Design review: a minibinder for a Streptomyces PRC-barrel protein

The target is a PRC-barrel domain-containing protein from Streptomyces, possibly one domain of it: MLFSTAQGRTVIALSTAERLGTIAACTLAPSPAHISSLHLRTRGRHGHIMLWKNVQSFGEDAVTIRSAEGLKPEKELESTEEAHKSHDPLGKRVLTESGESMGIVEDIDFDEKDGSLRALLTTEGKVPGDRLMGVGSYAVVVQRPE

The starting design is an 89-residue minibinder: NPEEEEVEYDVVLEKGERMTYEEAEELLDALLDEMEKRYGDEAERDPVRMDENGRPVYRLALPKSIPVPDRFVVKLKGKEYVFRIRRVQ

The predicted pose of the binder on its target:
Amino acid sequence: MLFSTAQGRTVIALSTAERLGTIAACTLAPSPAHISSLHLRTRGRHGHIMLWKNVQSFGEDAVTIRSAEGLKPEKELESTEEAHKSHDPLGKRVLTESGESMGIVEDIDFDEKDGSLRALLTTEGKVPGDRLMGVGSYAVVVQRPE
Amino acid sequence: NPEEEEVEYDVVLEKGERMTYEEAEELLDALLDEMEKRYGDEAERDPVRMDENGRPVYRLALPKSIPVPDRFVVKLKGKEYVFRIRRVQ
């Protein structure tokens, strides 16, 4: 699934059948390459995060979480490796481990069943997700193609 | 109001003030508080984003019926911030 098609998708708590917000952004973690968190568009003063492990189902019509308790204020999780905003790949430069540019991340392809990263879609081509080495404030770093 | 159509707005600072991400979050909270006081409705907001020059760029959603102005002033910690608000599309 392309993340661009998931942006704006409604998030629902199963326990209450309530709308919690919509998908706005994601974060990646390597080893294994996967979506670690989802950052939401929500009402009110604070942004909200759900960790991927709390996703019950990533459906075509809605993303589900068991209860609203799994949705945390950004300040609670923002400093963690799983949810740090610097791990957002979209619009970020792509560098190889030797410092060669591979363009800019335009989209990601992920497996909606387990959150695994299938590929980075860059301005200079598709990079398989298993080549992800890291995502930081400056760049997404990938292994060189063989 | 889940049944009312919402409109998205881009919100930036008129003077292009640079700040930290933490300052940008605090300023967004103040903006949202003031909008709620004036319009009686909580805006939807995206995660805070900073441009390449360290300036905050906010995205808000509000019901179509709310007459959102193109300029909005907020005071925070004794300083006045002037926002420019543009409807997306």

All structures here are computed, not measured, so read every effect on binding as a prediction.

Design 1. R45L replaces the binder's loop residue Arg45, which pairs backbone to backbone with target Thr42, hydrogen-bonds to the backbone of target Arg45 and His46, and rests against that histidine. The short version: likely much worse binding. No reliable pose emerges. Leucine keeps the backbone groups but has no polar tip, which suggests that the arginine side chain helps secure this loop.

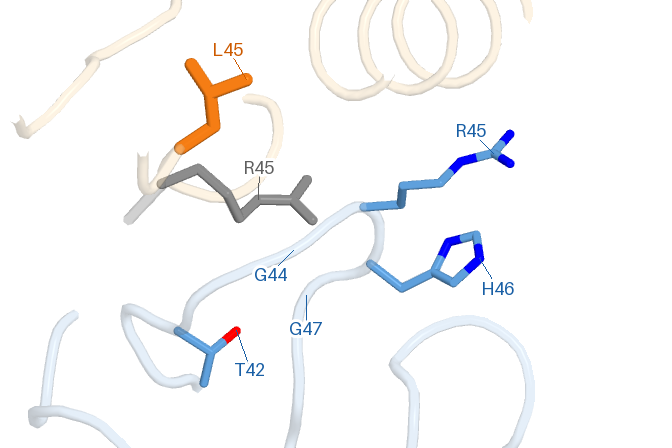
R45L overlaid on the earlier pose by target Thr42, Arg45 and His46, with the old side chain gray, the new one orange and target residues blue. Only one of the repeated predictions is pictured each time, with dashes for its possible hydrogen bonds; some don't hold up in repeat predictions, and the text doesn't count them.

Design 2. Consider R45S, which puts a small polar residue in place of the same binder arginine against target His46. Relative to the starting design, predicted affinity is sharply lowered. The complex again cannot be placed with confidence. A hydroxyl this close to the backbone probably cannot supply arginine's reach or packing surface.

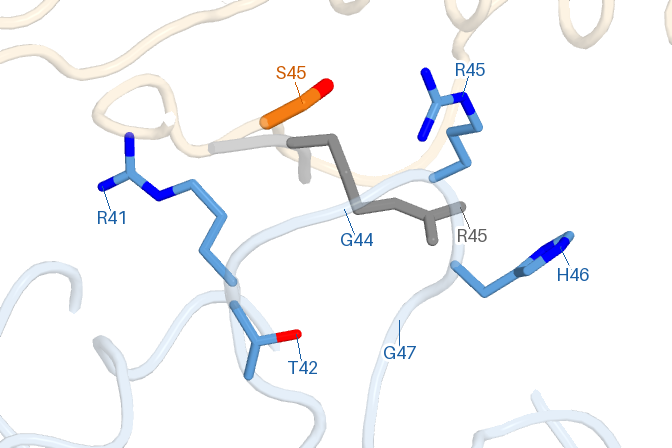
R45S with target Thr42, Arg45 and His46.

Design 3. L32H changes a leucine in the binder's first helix that only grazes target Gly44 and Arg45. The swap is predicted to leave a poorer binder than the starting design. The pose becomes uncertain. So light a contact explains little, though a polar ring may fit badly where leucine supports the binder's own packing.

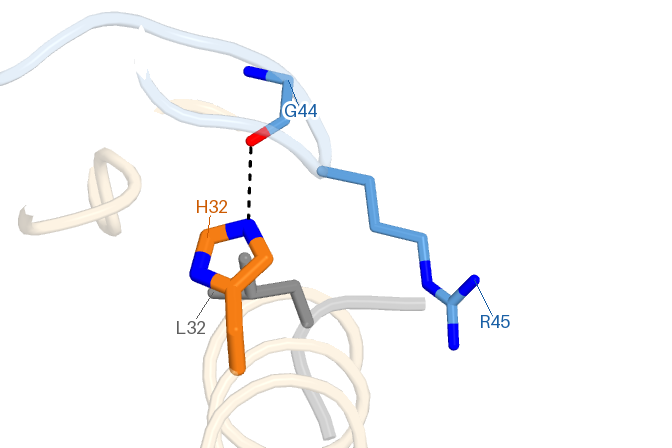
L32H beside target Gly44 and Arg45.

Design 4. E42K and Y58F come together. The binder's loop residue Glu42 lies against target Arg43 and bonds to it through a backbone hydrogen bond, while Tyr58, in the third strand, has no lasting target contact. Our model suggests that the pair enhances recognition, and this becomes the working design. Lys42 only brushes target Arg43, and Phe58 stays clear. Binder Asp41 now packs against target Arg43, and binder Asp46 and Ala61 against target Arg41, while binder Glu6 loses its salt bridge to Arg43. The loop may settle better, but neither swap can be credited alone.

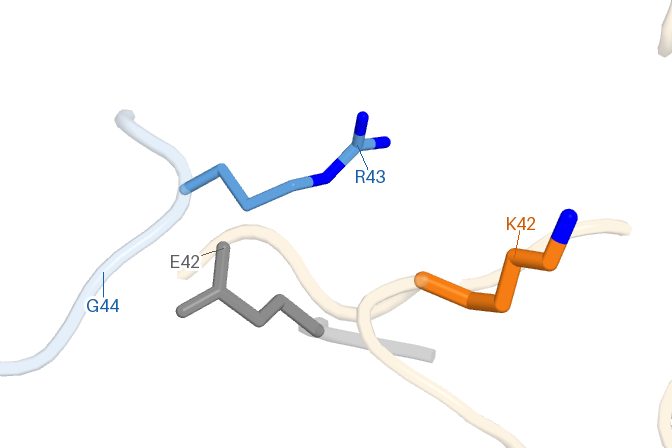
E42K near target Arg43 and Gly44.

Design 5. P47H replaces the binder's loop proline, which sits against target Ala24 and His39. Note on this swap: predicted binding goes down steeply. No dependable pose is found. Proline is compact and restricts the backbone, so histidine may both crowd the site and loosen the loop.

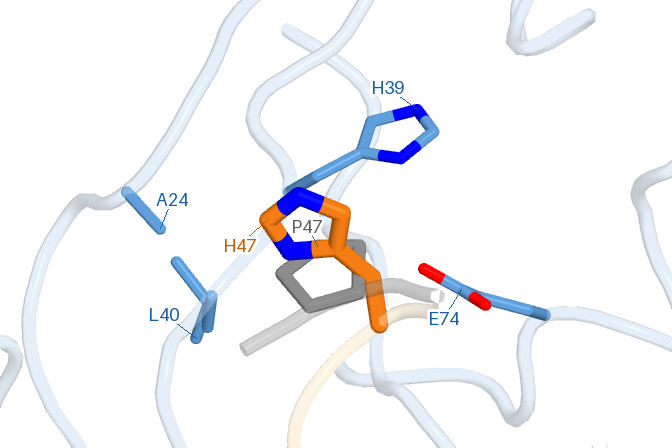
P47H overlaid on the earlier pose near target Ala24, His39 and Leu40.

Design 6. D46E lengthens the binder's loop aspartate, which packs against target Arg41 and forms a salt bridge with it. Predicted affinity for the variant falls far below that of the working design. Yet Glu46 keeps both interactions and reaches target Ala24, and binder Asp29 gains a salt bridge to target Arg45. The contacts do not explain the loss; the extra methylene may strain a closely fitted loop.

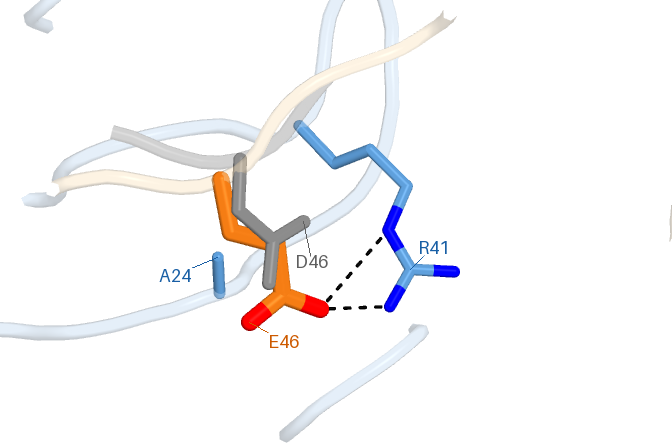
D46E with target Ala24 and Arg41.

Design 7. R45E reverses the charge of the binder arginine lying along target Thr42, His46 and Gly47, and A61V enlarges a third-strand alanine that touches target Arg41. The short version: likely worse binding. The binder docks differently, with Glu45 in a salt bridge to target Arg45 and Val61 just touching target Arg43. The new ion pair apparently fails to replace the original arrangement, although the swaps cannot be judged separately here.

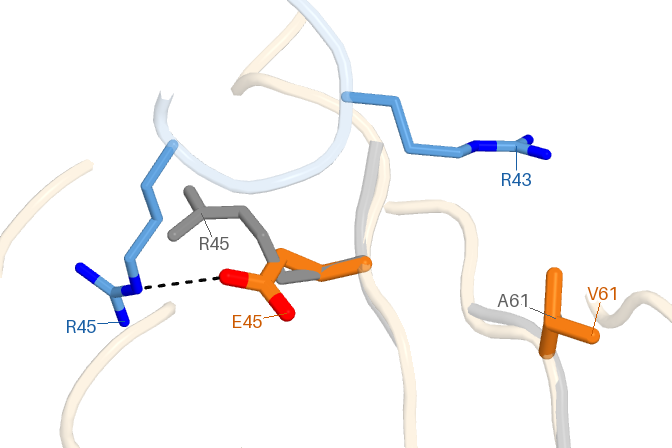
R45E and A61V near target Arg43 and Arg45, with the old binder laid onto the new pose.

Design 8. Consider P47Y, which sets a large aromatic ring where the binder's proline meets target Ala24 and His39. Relative to the working design, computed affinity is greatly lowered. The model offers no trustworthy pose. As with histidine, added bulk and lost backbone restraint are both plausible causes.

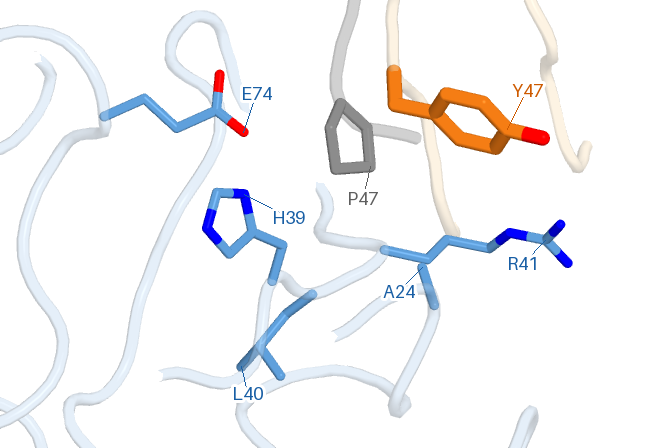
P47Y overlaid on the earlier pose near target Ala24, His39 and Arg41.

Design 9. E8D and D46S alter binder Glu8, in the first strand, and Asp46, in the loop, each of which packs against target Arg41 and pairs with its charge. Against the working design, the pair is predicted to leave a far poorer binder. No convincing complex forms. Shortening one acid and removing the other probably leaves Arg41 poorly matched, but the share of each is unknown.

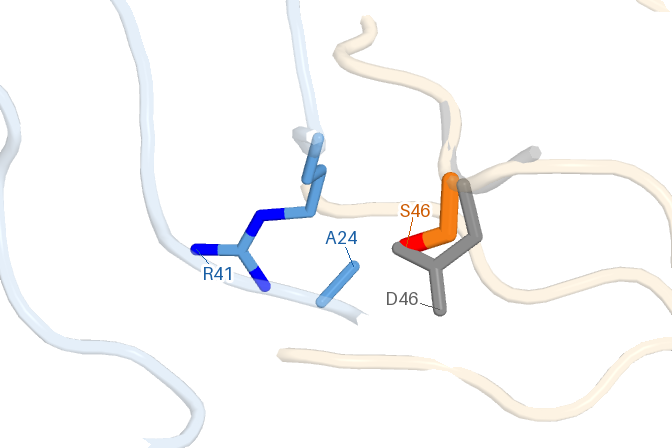
D46S beside target Ala24 and Arg41.

Design 10. L32I and R45E change the binder's helix leucine, lightly touching target Gly44 and Arg45, and its loop arginine, set against target Thr42, His46 and Gly47. Our model suggests that the combination severely hinders recognition. The pose shifts: Ile32 has no stable target contact, and Glu45 makes a backbone hydrogen bond to target Gly44 instead of Thr42. Losing the arginine may put the loop out of register, though isoleucine could also contribute.

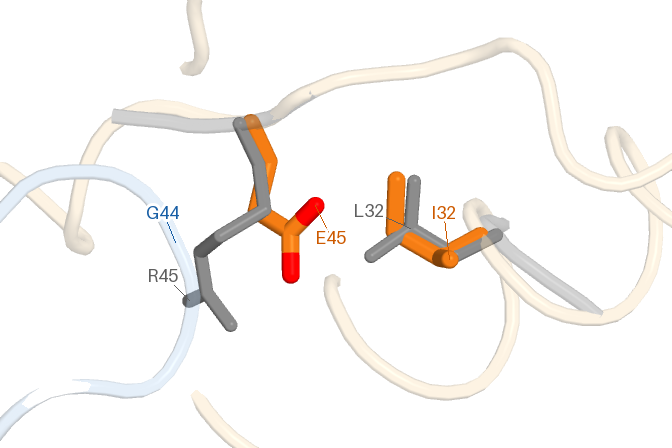
R45E and L32I with target Gly44, the old binder laid onto the new pose.

Design 11. D29E lengthens an acid in the binder's first helix that rests against target Arg45. Note on this swap: predicted binding goes up greatly, and it joins the working design. Glu29 keeps that packing and forms salt bridges with target Arg45 and Lys75, so the extra methylene probably brings its carboxylate within reach of these basic groups. Elsewhere, binder Glu6 regains its bridge to target Arg43 and Lys42 packs against target Arg43 and Gly44. Binder Glu36 loses a bridge to target Arg45, and the packing by binder Asp41 and Ala61 lapses.

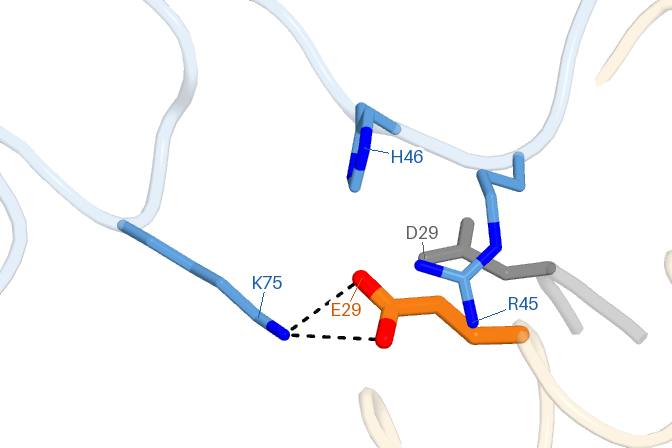
D29E with target Arg45, His46 and Lys75.

Design 12. R45E now comes alone, replacing the binder arginine that hydrogen-bonds to the backbone of target Thr42 and Arg45 and lies against Gly44 and His46. Predicted affinity for the variant drops sharply. The pose is unresolved. Although this target loop is basic, an acid does not suit the position. Taken with leucine and serine, this suggests a need for arginine's length and hydrogen-bond donors.

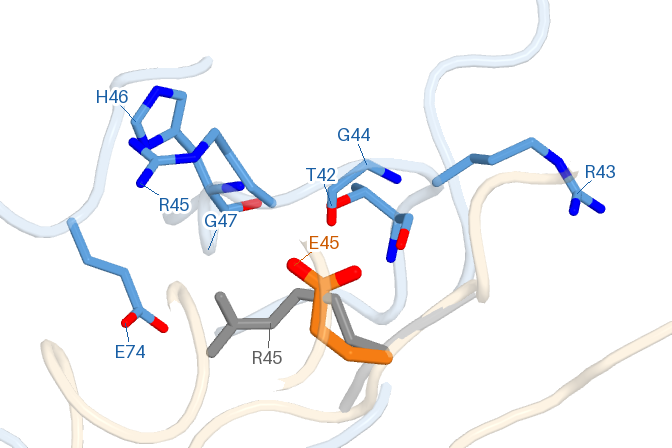
R45E overlaid on the earlier pose by target Thr42, Gly44, Arg45 and His46.

Design 13. E44D shortens the binder's loop glutamate, which forms salt bridges with target Arg19 and Arg43 and packs along Arg41, Thr42 and Arg43. The short version: likely much worse binding. Asp44 nevertheless keeps all those partners. Binder Lys42 stops packing against target Arg43, and binder Arg49 gains a bridge to target Asp88. The contacts give no clear cause, but a shorter side chain may pull the loop out of its preferred shape.

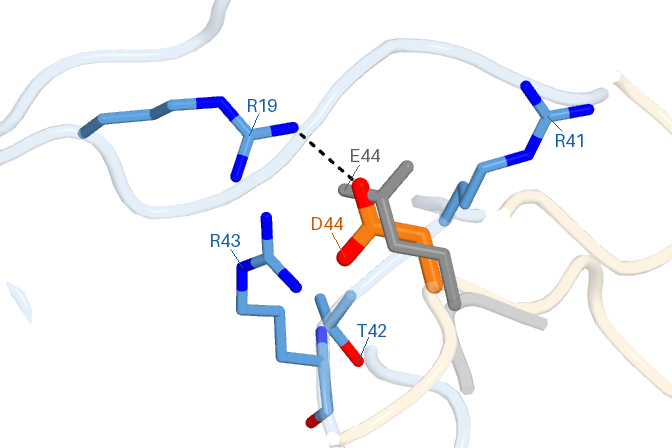
E44D among target Arg19, Arg41, Thr42 and Arg43.

Design 14. Consider E25Y with E52Y. The binder's helix residue Glu25 lies near the like charge of target Glu74, and its loop residue Glu52 has a backbone hydrogen bond with target Arg93. Relative to the working design, predicted affinity is much lowered. No credible pose remains. Any relief from repulsion may be outweighed by bulky rings or lost attraction to a basic surface, and either swap could be responsible.

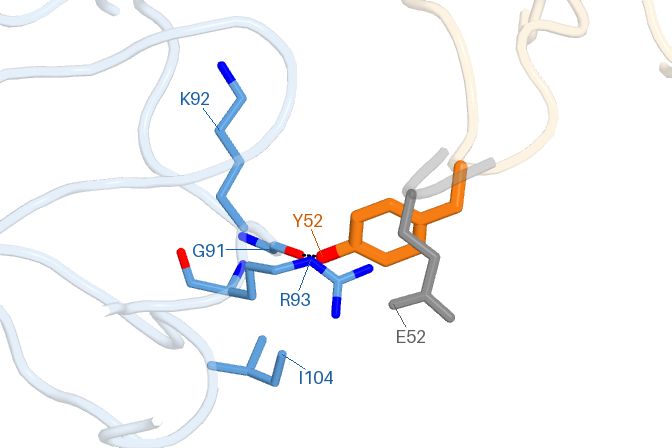
E52Y near target Lys92 and Arg93.

Design 15. E6L removes the binder's first-strand salt bridge to target Arg43, and Y21F takes the hydroxyl off a helix tyrosine lying against target Lys85. The pair is predicted to leave binding about level with the working design, which is kept. Leu6 makes no persistent contact, while Phe21 packs against target Lys85 and Ser86. Target Arg43 also loses its hydrogen bond with binder Lys42 and its bridge with binder Glu44. These interactions may be dispensable, or the added ring contact may offset them.

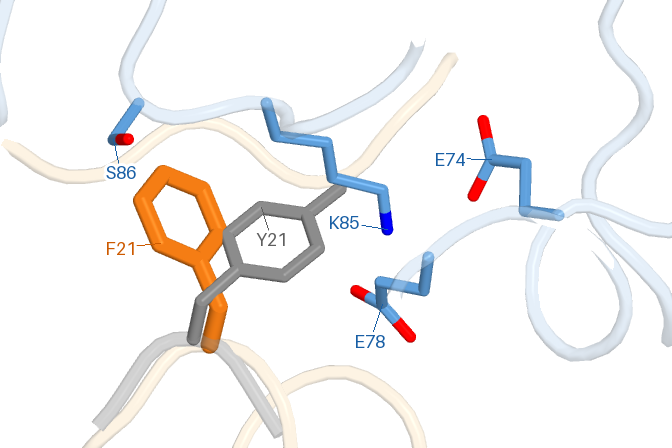
Y21F with target Lys85 and Ser86.

Design 16. E22P replaces a glutamate in the binder's first helix that sits close to the like charge of target Glu78. Our model suggests that the swap strongly hinders recognition. Docking is no longer confident. Proline removes the repulsion, but it lacks an amide hydrogen and may distort a helix that presents several contacting residues.

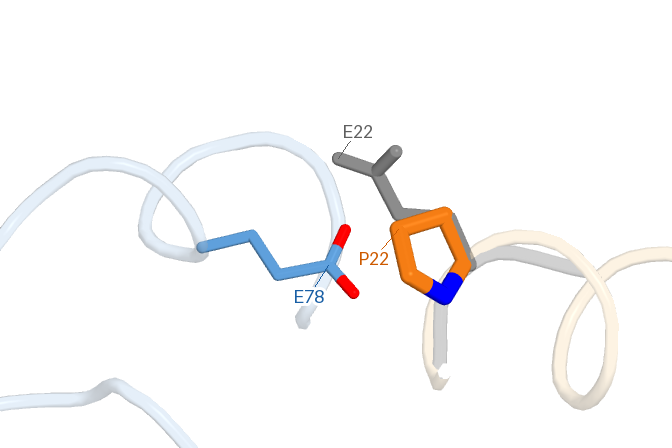
E22P overlaid on the earlier pose near target Glu78.

Design 17. P47Y returns on the current working design, where the binder's proline nestles against target Ala24, His39, Leu40 and Lys85. Note on this swap: predicted binding goes far down. The pose is again unreliable. Even with Glu29 in place, this site seems to need proline's small size, its rigidity or both.

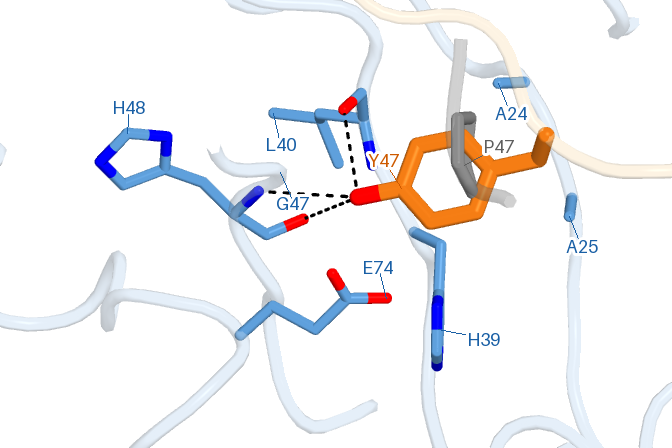
P47Y near target Ala24, His39 and Leu40.

Design 18. F83L changes a phenylalanine in the binder's fifth strand that has no regular contact with the target. Predicted affinity for the variant goes up, and it becomes the working design. Leu83 also stays off the target. Binder Tyr21 gains packing on target Ser86, binder Glu25 a salt bridge to target Lys85, and binder Asp33 packing on target Arg45, while binder Glu6 and Lys42 lose their hold on target Arg43. The effect is presumably indirect, perhaps through repacking that adjusts the first helix.

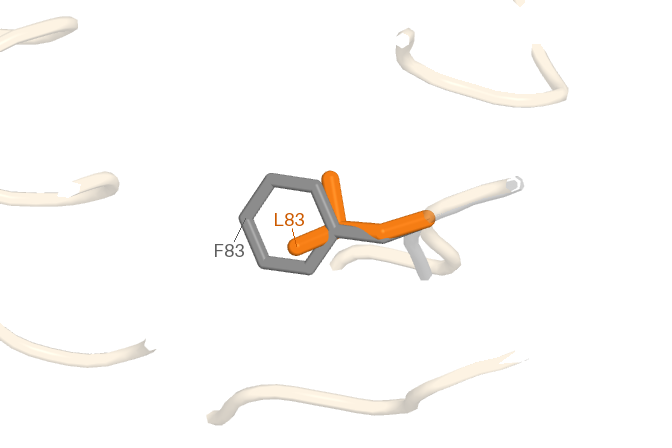
F83L, with no target residue close enough to be drawn.

Design 19. E44M removes the charge from the binder glutamate that bridges to target Arg19 and lies along Arg41, Thr42 and Arg43. The short version: likely no real change in binding, so the working design keeps Glu44. Met44 loses the salt bridge but retains the packing. Given the aspartate result, side-chain length appears to matter more here than charge.

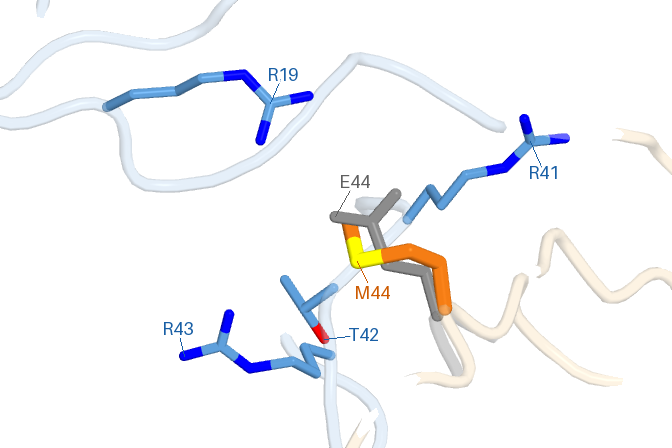
E44M among target Arg19, Arg41, Thr42 and Arg43.

The best design overall is design 18, which carries D29E, E42K, Y58F and F83L. It has a confidently modeled interface and is predicted to bind far better than the starting design: NPEEEEVEYDVVLEKGERMTYEEAEELLEALLDEMEKRYGDKAERDPVRMDENGRPVFRLALPKSIPVPDRFVVKLKGKEYVLRIRRVQ

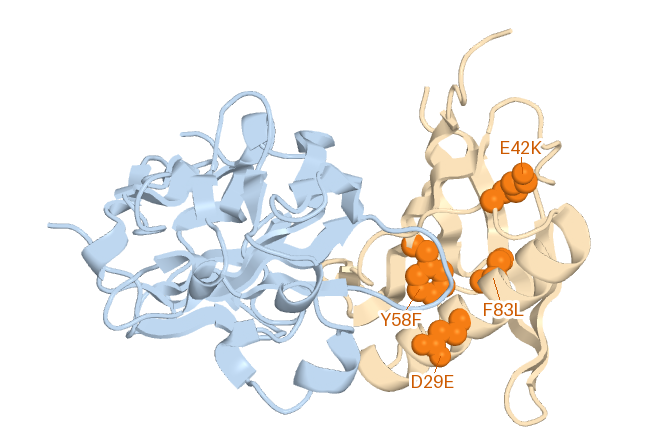
The whole final complex, with the target pale blue, the binder pale orange and the side chains that differ from the start as orange spheres.

The predictions favor a closely fitted binder loop running along target Arg41 to Gly47, with backbone hydrogen bonds from binder Ala43 to target Gly44 and from binder Arg45 to target Thr42. In that loop they favor a long side chain at 44, either glutamate or methionine, arginine at 45, aspartate at 46 against target Arg41, and proline at 47 against target Ala24 and His39. Binder Glu8 also pairs with target Arg41, though it is never changed alone.

On the binder's first helix, the clearest modeled gain comes from glutamate at 29, long enough to reach target Lys75 while lying against target Arg45. Binder Leu32 and Asp33 flank that arginine, and an aromatic ring at 21 covers target Lys85 and Ser86. Away from the interface, leucine is favored over phenylalanine at 83, while Lys42 and Phe58 are supported only as a pair.

The predictions argue against leucine, serine or glutamate at binder position 45, bulky rings at 47, histidine at 32 and proline at 22. They also argue against treating aspartate and glutamate as interchangeable: this basic surface appears to want the longer acid at 29 and 44, and the shorter one at 46.